User: The target is a restriction endonuclease type IV Mrr domain-containing protein from Enterobacterales, possibly just one domain of it.

Target sequence: MIAKGYKLPHEFPHESFIQEVLEDFFESEGYSIIEEKPIDIKCSNADKNETWIIEVKGKTSQIGLDFKTCLGQIVMRMNNPDYIYAIAMPDIEQYHKQVNKVSSKIAAKINLNWIFVSDKGTIEIIRNCD

Starting antibody Fv, numbered sequentially along each chain: VH: EVQLQESGPSLVKPSQTLSLTCSVTGDSQRLPSLSWIRKFPGNKLEYMGYINVFGNVYYHPSLKSRISITRDTSKNQYYLQLNSVTTEDTATYYCARWRKGYWGQGTSVTVSS VL: DIVLTQSPATLSVTPGDSVSLSCRASQSVGTNLHWYQQKSHESPRLLIKYASSLESGIPSRFSGSGSGTDFTLSINSVETEDFGMYFCQQSKSRPYTFGGGTKLEIK

Modelled complex:
């Protein structure tokens, strides 16, 4: 067992805070939260005909490396064209800079989207479009 | 691991206010979202409401006029207040993170003269 | 409010039997339906979430199925520790609601 704070939420901008906020949000919007390792959040809503695959990141000392790793992880999970893929991040300048390096046209072609969560609980979902 | 424990009076008179505390222990850096659920005699369960990580609340419509859910992040505690109780509020009260499978032990409250 | 109707109200079985418990919703809840066990003097124990996801630490003899309005909790080869109350709960629409329960008891 790994006992050192695992499964406990932490303050913004920790990954566990982002995870908690988003799970609450999608549940409140009528989504089911599907546990499927290694996916951070998988949720679906039949009324909207949506299934989301979301990788969650917090702020670390290596945001650039973490962002690139997260891109690789989400792309390796892209095996259903009907799913909506996203990377969820704290709403901080450092992550906005990373997102701006990714072509929105390329992200749109693979249905990759961005979610920003603020310290006040504001959730911004950026759908990429051609 | 997060642990939840309810506390408060076991007997409350009609028309008084029921006040319960849920204490959170474990290696938590801040309070998560939390729900209050009660079980009536006869095994009927009722979702009373919840408070999220930002302190925003949801209340069951039938309770909205007399329920208050609050928290104190410095004490790692949540509070349930139910005003103007009647014998129909006799129940076992739970605090829970139901989707995560964490429930307190429950506290039995009887409302009677 | 979404009404959840559980049947039967009481199910009397011998250890080793396989059983199915029914939960029916008054309107579609998609897969936002969860199952709990509650034994006397204990807190509810989450068994299945989102219709079919077995909670960590729950024996594999428990399984869930269904979507929309009709849901089933199955126990393959009931053990003596399985006797108690079983509840379904929906989280599709607020207020969230629970079923009236099924009592699983020894024959």
């Amino acid at each position: 067992m790994i006992a050192k704070g695992y499964k406990l939420p932490h303050e913004f901008p920790h990954e566990s805070f982002i995870q908690e906020v988003l799970e609450d949000f999608f549940e409140s919007e009528g989504y089911s939260i599907i546990e499927e390792k290694p996916i951070d959040i998988k949720c679906s809503n039949a009324d909207k005909n949506e299934t989301w695959i979301i990788e969650v990141k917090g702020k670390t000392s290596q945001i650039g490396l973490d962002f690139k790793t997260c891109l690789g992880q989400i792309v390796m999970r892209m095996n259903n064209p009907d799913y909506i893929y996203a990377i969820a991040m704290p709403d901080i300048e450092q992550y906005h800079k990373q997102v701006n390096k990714v072509s929105s046209k390329i992200a749109a072609k693979i249905n990759l989207n961005w979610i920003f969560v603020s310290d006040k609980g504001t959730i911004e979902i950026i759908r990429n479009c051609d | 691991e997060v642990q939840l424990q309810e506390s408060g009076p076991s007997l409350v008179k009609p028309s008084q206010t029921l006040s319960l505390t849920c204490s959170v222990t474990g290696d938590s850096q801040r309070l998560p979202s939390l729900s209050w659920i009660r079980k009536f005699p006869g095994n009927k369960l009722e979702y009373m409401g919840y408070i999220n990580v930002f302190g925003n609340v949801y209340y069951h419509p039938s309770l909205k006029s007399r329920i208050s859910i609050t928290r104190d992040t410095s004490k790692n505690q949540y509070y349930l207040q139910l005003n103007s109780v009647t014998t129909e509020d006799t129940a076992t009260y739970y605090c829970a993170r139901w989707r995560k499978g964490y429930w307190g032990q429950g506290t039995s409250v009887t409302v009677s003269s | 409010d979404i009404v959840l109707t559980q049947s039967p109200a009481t199910l009397s079985v011998t250890p080793g039997d396989s059983v199915s418990l029914s939960c029916r919703a008054s309107q579609s809840v998609g897969t936002n339906l969860h199952w709990y066990q509650q034994k006397s003097h204990e807190s509810p124990r989450l068994l299945i979430k989102y219709a079919s996801s077995l909670e960590s630490g729950i024996p594999s003899r428990f399984s869930g199925s269904g979507s929309g309005t009709d849901f089933t909790l199955s126990i393959n080869s009931v053990e003596t520790e399985d006797f108690g109350m079983y509840f379904c709960q929906q989280s599709k629409s607020r207020p969230y609601t629970f079923g009236g329960g099924t009592k699983l008891e020894i024959k």

Reply: Every structure and binding outcome here is a prediction from modelled complexes, not a measurement.

User: How do heavy W98->D and light Y50->M alter the interaction?

Reply: The predicted interaction is greatly diminished. In the parent, heavy W98 packs against target E27, and light Y50 against target S32 and I33. The mutant cannot be placed reliably. Losing two aromatic surfaces and putting a negative charge near E27 could both contribute.

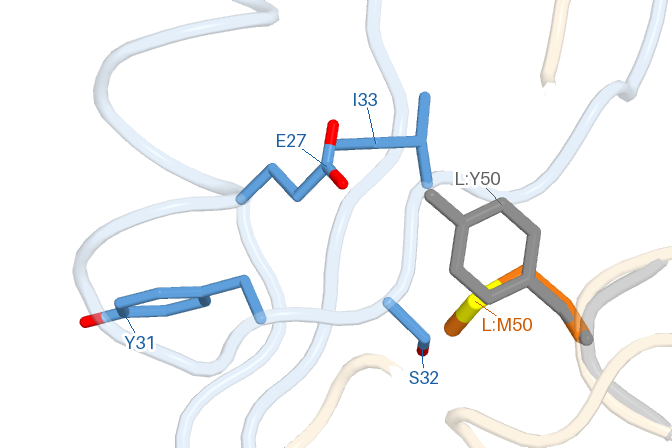
Light Y50->M, overlaid on the parent's pose, near target E27, Y31, S32 and I33, with the old side chain gray, the new orange and target residues blue. The close-ups each come from a single predicted structure, whose polar contacts are dashed; only those that persist from model to model count as bonds in the text.

User: Are heavy G26->F and light T31->N bad news for binding?

Reply: Yes, very bad news in the predictions. Heavy G26 has no consistent target contact, while light T31 hydrogen-bonds to target S32. No dependable binding mode emerges for the mutant. Replacing a flexible glycine may distort CDR-H1, but neither mutation can be singled out.

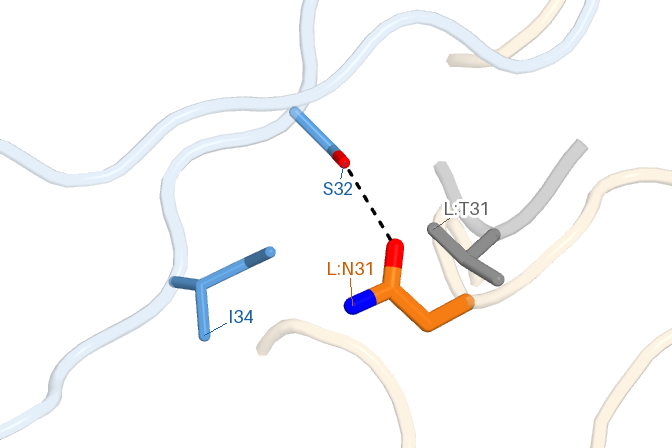
Light T31->N beside target S32 and I34.

User: Do light R94->S and Y96->N help or hurt?

Reply: They hurt predicted binding badly. These CDR-L3 residues only graze target S28 and E27, respectively, yet the mutant's position becomes uncertain. Such faint contacts do not explain so large a loss.

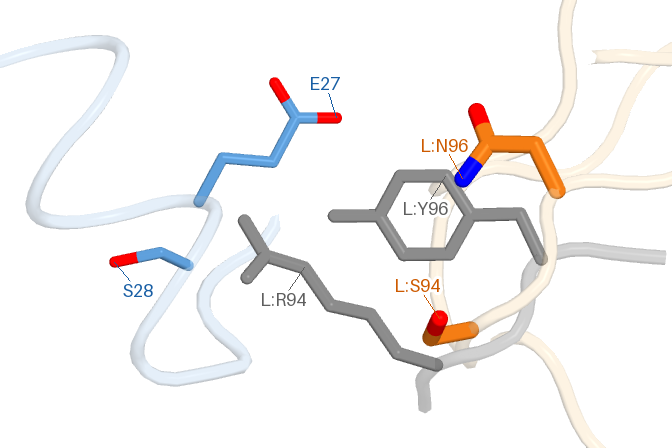
Light R94->S and Y96->N near target E27 and S28.

User: Which binds more tightly, the parent or the mutant with heavy Q29->N and F54->V?

Reply: The mutant is predicted to, and it becomes the parent. In CDR-H1, packing against target H10 fades to a faint touch. In CDR-H2, the smaller valine keeps target F17, K120 and G121 but loses V21. Heavy R30 also leaves target F17, and heavy S33 loses hydrogen bonds to target E20 and D24. These losses leave the gain unexplained.

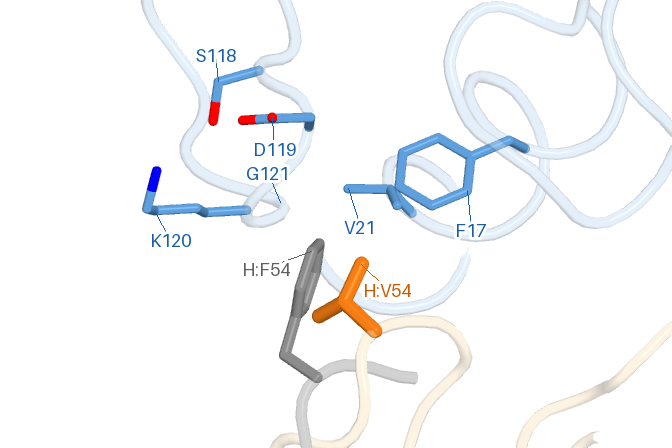
Heavy F54->V among target F17, V21, K120 and G121.

User: Does the mutant with heavy R30->T and L31->I lose affinity?

Reply: No, it gains predicted affinity, and both mutations carry forward. Heavy R30 brushes target H10 and S16, whereas threonine brushes P9 and H10. Heavy position 31 stays just within reach of H10. Elsewhere, light Y96 gains a hydrogen bond to target E27, so the two beta-branched residues may act indirectly, by reshaping CDR-H1.

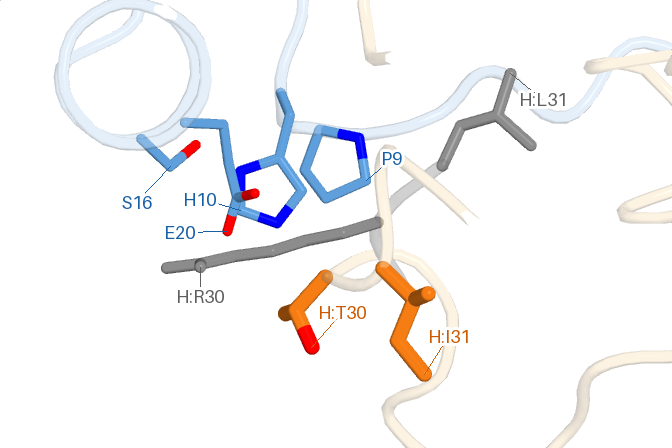
Heavy R30->T and L31->I near target P9, H10, S16 and E20.

User: What do heavy R99->L and light Y96->K do to the interaction?

Reply: The modelled interaction is diminished. Heavy R99, in CDR-H3, forms salt bridges with target E23 and E27 and rests against I33, while light Y96 hydrogen-bonds to E27. Neither replacement holds a contact. The binder shifts, and light Y50 loses its hydrogen bond to the target's I33 backbone.

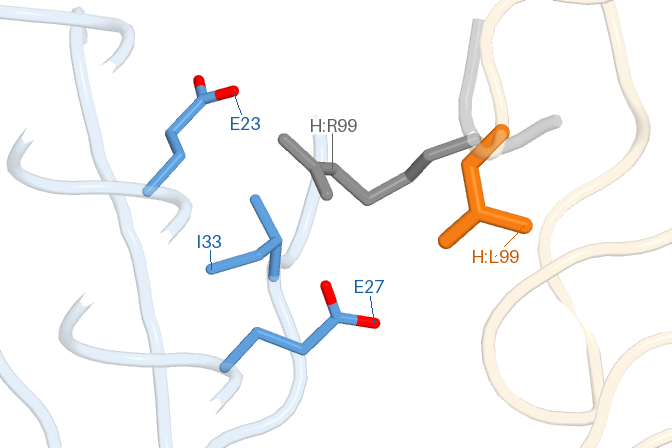
Heavy R99->L with target E23, E27 and I33.

User: Is heavy R99->L alone bad news?

Reply: Yes, predicted binding falls sharply. Leucine merely skims target E27, and the binder moves. Light Y50 trades its bond to the target's I33 backbone for one to E27, which light Y96 releases. This acidic helix apparently needs the arginine's charge. Light Y96->K seems to soften the loss in the double mutant, though no contact shows why.

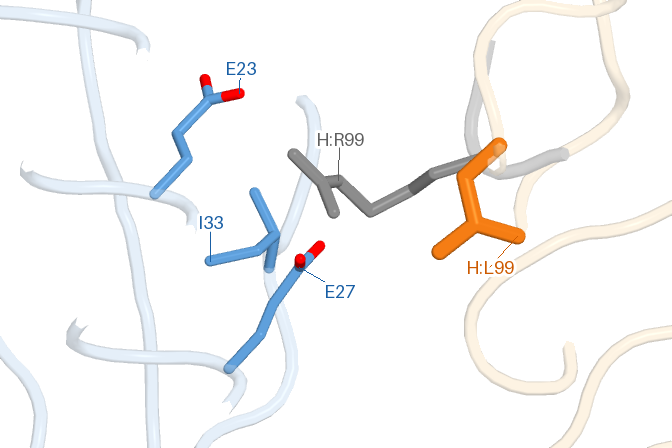
Heavy R99->L on its own, near target E23, E27 and I33.

User: Do heavy N29->Y and K100->D help or hurt?

Reply: They hurt considerably in the model. Heavy N29 lightly touches target P9 and H10, and the tyrosine hydrogen-bonds to H10 through its own backbone. However, heavy K100's salt bridge with target E23 disappears, and light Y50 replaces light Y96 as the hydrogen-bond partner of target E27. Reversing a charge beside an acidic surface is the likelier cause.

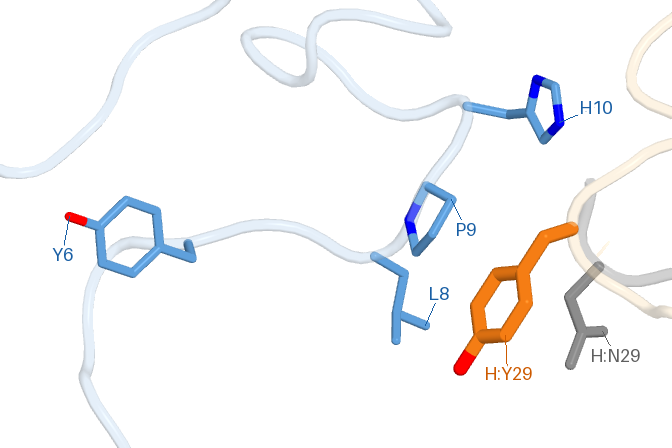
Heavy N29->Y near target Y6, L8, P9 and H10.

User: Compare the parent with the mutant carrying heavy K100->M and light T31->I: which binds more tightly?

Reply: The parent does, by a wide predicted margin. Light I31 packs against target S32, which threonine only brushes, but neutral methionine loses the salt bridge to target E23. Heavy R97 also loses its bridge to target E20, and target E27 again switches from light Y96 to Y50. Both replacements of heavy K100 suggest its positive charge matters, although neither comes alone.

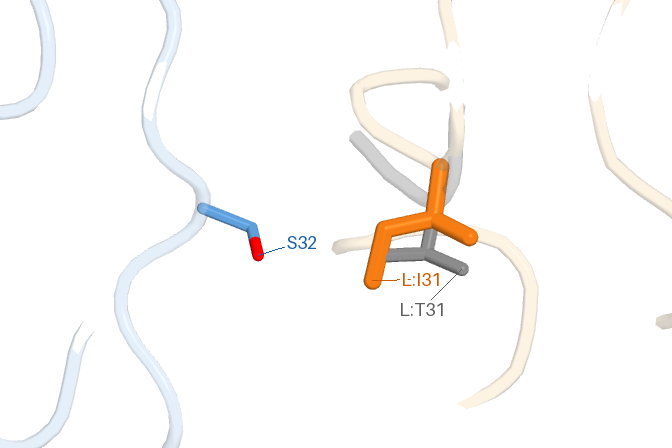
Light T31->I next to target S32.

User: Is affinity lost with heavy S28->P and light N32->M?

Reply: Yes, much of the predicted affinity is lost. Heavy position 28 makes no lasting contact either way. Light N32 hydrogen-bonds to the target backbone at G30 and S32, whereas methionine only packs against E27, G30 and Y31. The binder shifts, gaining contacts with target E27, but light K92 and Y50 lose their bonds to the target backbone. This loop probably prefers polar partners, though proline could also disturb CDR-H1.

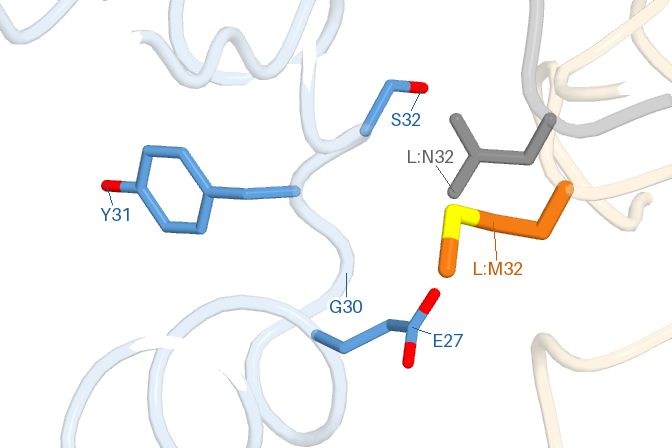
Light N32->M among target E27, G30, Y31 and S32.

User: How does heavy V53->P alter the interaction?

Reply: The predicted interaction is enhanced, making this mutant the parent. Valine lies against target F17 and E20, while proline covers E20, V21 and D24 along the same helix. Heavy T30 now packs against target E20, and heavy I31 against H10. The compact, rigid ring plausibly seats CDR-H2 better and lets CDR-H1 approach.

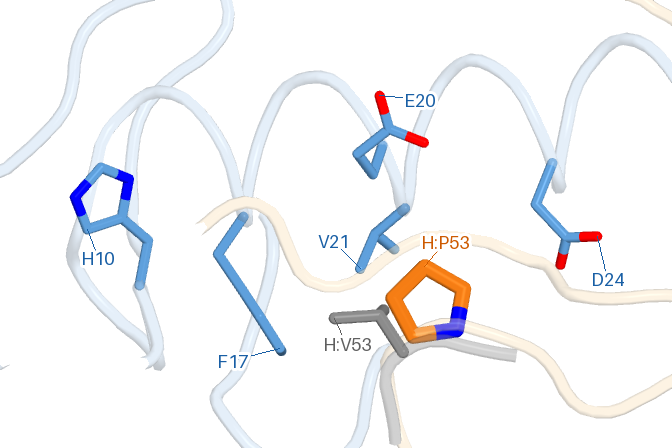
Heavy V53->P near target H10, F17, E20, V21 and D24.

User: Are heavy N29->F and light S91->D bad news?

Reply: Yes, the predicted loss is large. In this parent, heavy N29 packs against target L8 and H10 and hydrogen-bonds to the backbone of both. Phenylalanine keeps only the L8 packing. Light S91 just reaches target E27, so aspartate brings like charges together. The binder slides, adding light-chain contacts with target I33 and E35 while heavy T30 and I31 lose packing. Either mutation could be responsible.

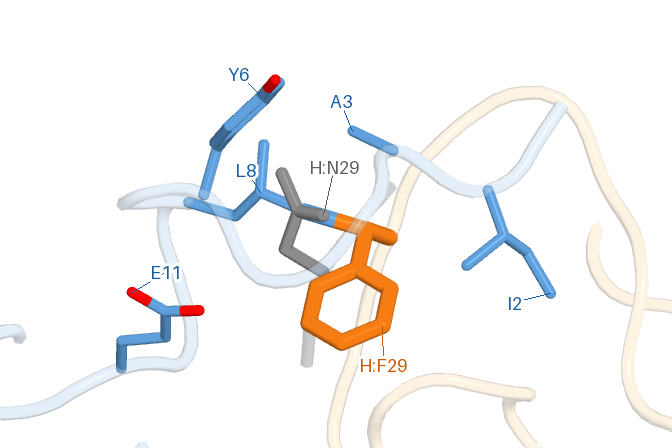
Heavy N29->F near target Y6, L8 and E11, with the parent overlaid on the mutant's pose.

User: Does heavy N52->R help or hurt?

Reply: It hurts predicted binding. Heavy N52 packs against and hydrogen-bonds to target D24. Arginine keeps the packing and forms a salt bridge, and heavy T73 picks up target P9. But heavy Y50 loses its hydrogen bond and packing with D24, and light Y96 its bond to target E27. The longer side chain probably disrupts a close polar fit, outweighing the favorable charge.

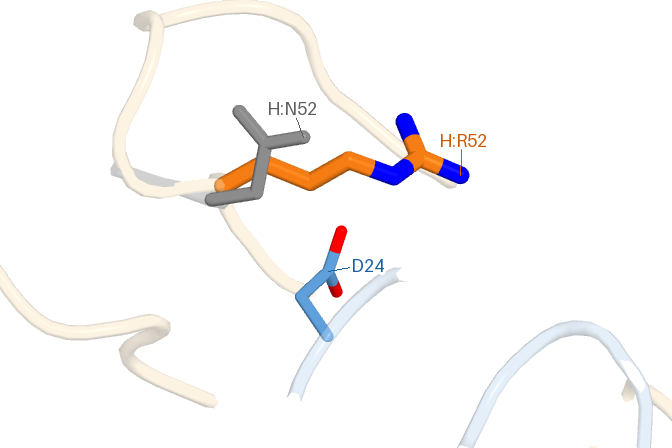
Heavy N52->R beside target D24.

User: Which binds more tightly, the parent or the mutant with light K49->D and Y96->Q?

Reply: The parent is expected to bind far more tightly. Light K49, in the framework, forms a salt bridge with target E35, and light Y96 hydrogen-bonds to target E27. The mutant has no trustworthy placement. Aspartate may repel E35, which already lies near light E55, but the tyrosine's loss could matter too.

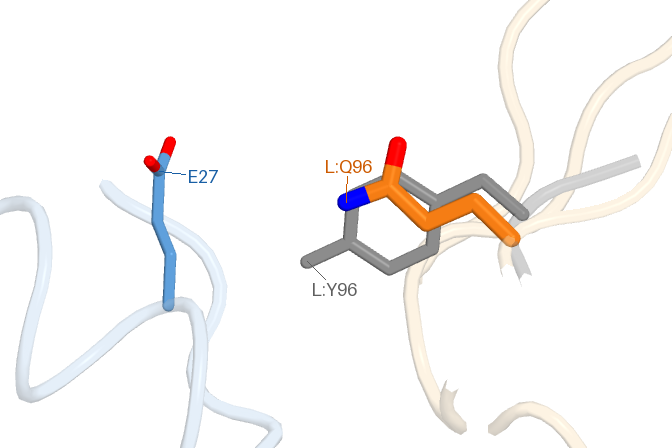
Light Y96->Q near target E27.

User: Which design is best overall?

Reply: The one with heavy Q29->N, R30->T, L31->I, V53->P and F54->V and an unchanged light chain, predicted to bind far better than the start.

Final sequence: VH: EVQLQESGPSLVKPSQTLSLTCSVTGDSNTIPSLSWIRKFPGNKLEYMGYINPVGNVYYHPSLKSRISITRDTSKNQYYLQLNSVTTEDTATYYCARWRKGYWGQGTSVTVSS VL: DIVLTQSPATLSVTPGDSVSLSCRASQSVGTNLHWYQQKSHESPRLLIKYASSLESGIPSRFSGSGSGTDFTLSINSVETEDFGMYFCQQSKSRPYTFGGGTKLEIK

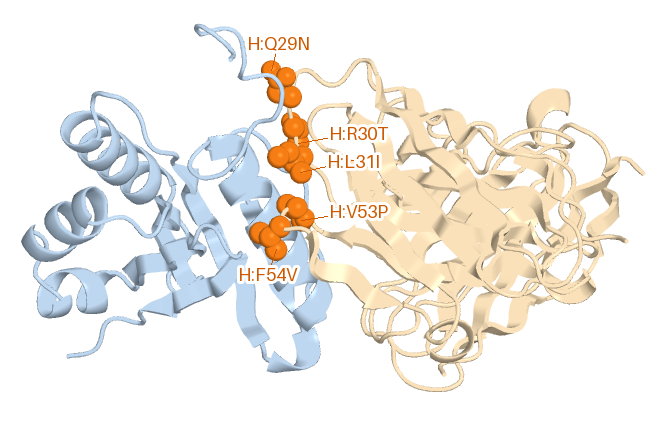
The whole final complex, with the target pale blue, the binder pale orange and side chains that differ from the start as orange spheres.

User: What does this target want from a binder?

Reply: The predictions favor positive charges facing its acidic residues: heavy R97 at target E20, heavy R99 at E23 and E27, heavy K100 at E23, light K49 at E35 and light K92 at D47. Target D24 instead appears to suit neutral hydrogen bonding from heavy N52 and Y50.

They also favor compact side chains at heavy 29 to 31, 53 and 54, against target L8 to E11, the helix from F17 to D24, and K120 and G121. Aromatic heavy W98 and light Y96 meet target E27, while light T31, N32 and Y50 hydrogen-bond to the target's G30 to I33 loop.

The clearest things to avoid are leucine at heavy 99 and arginine at heavy 52. Evidence from paired mutations also argues against aspartates near the target's acidic residues, bulky rings at heavy 29, and hydrophobic replacements for the light chain's hydrogen-bonding residues.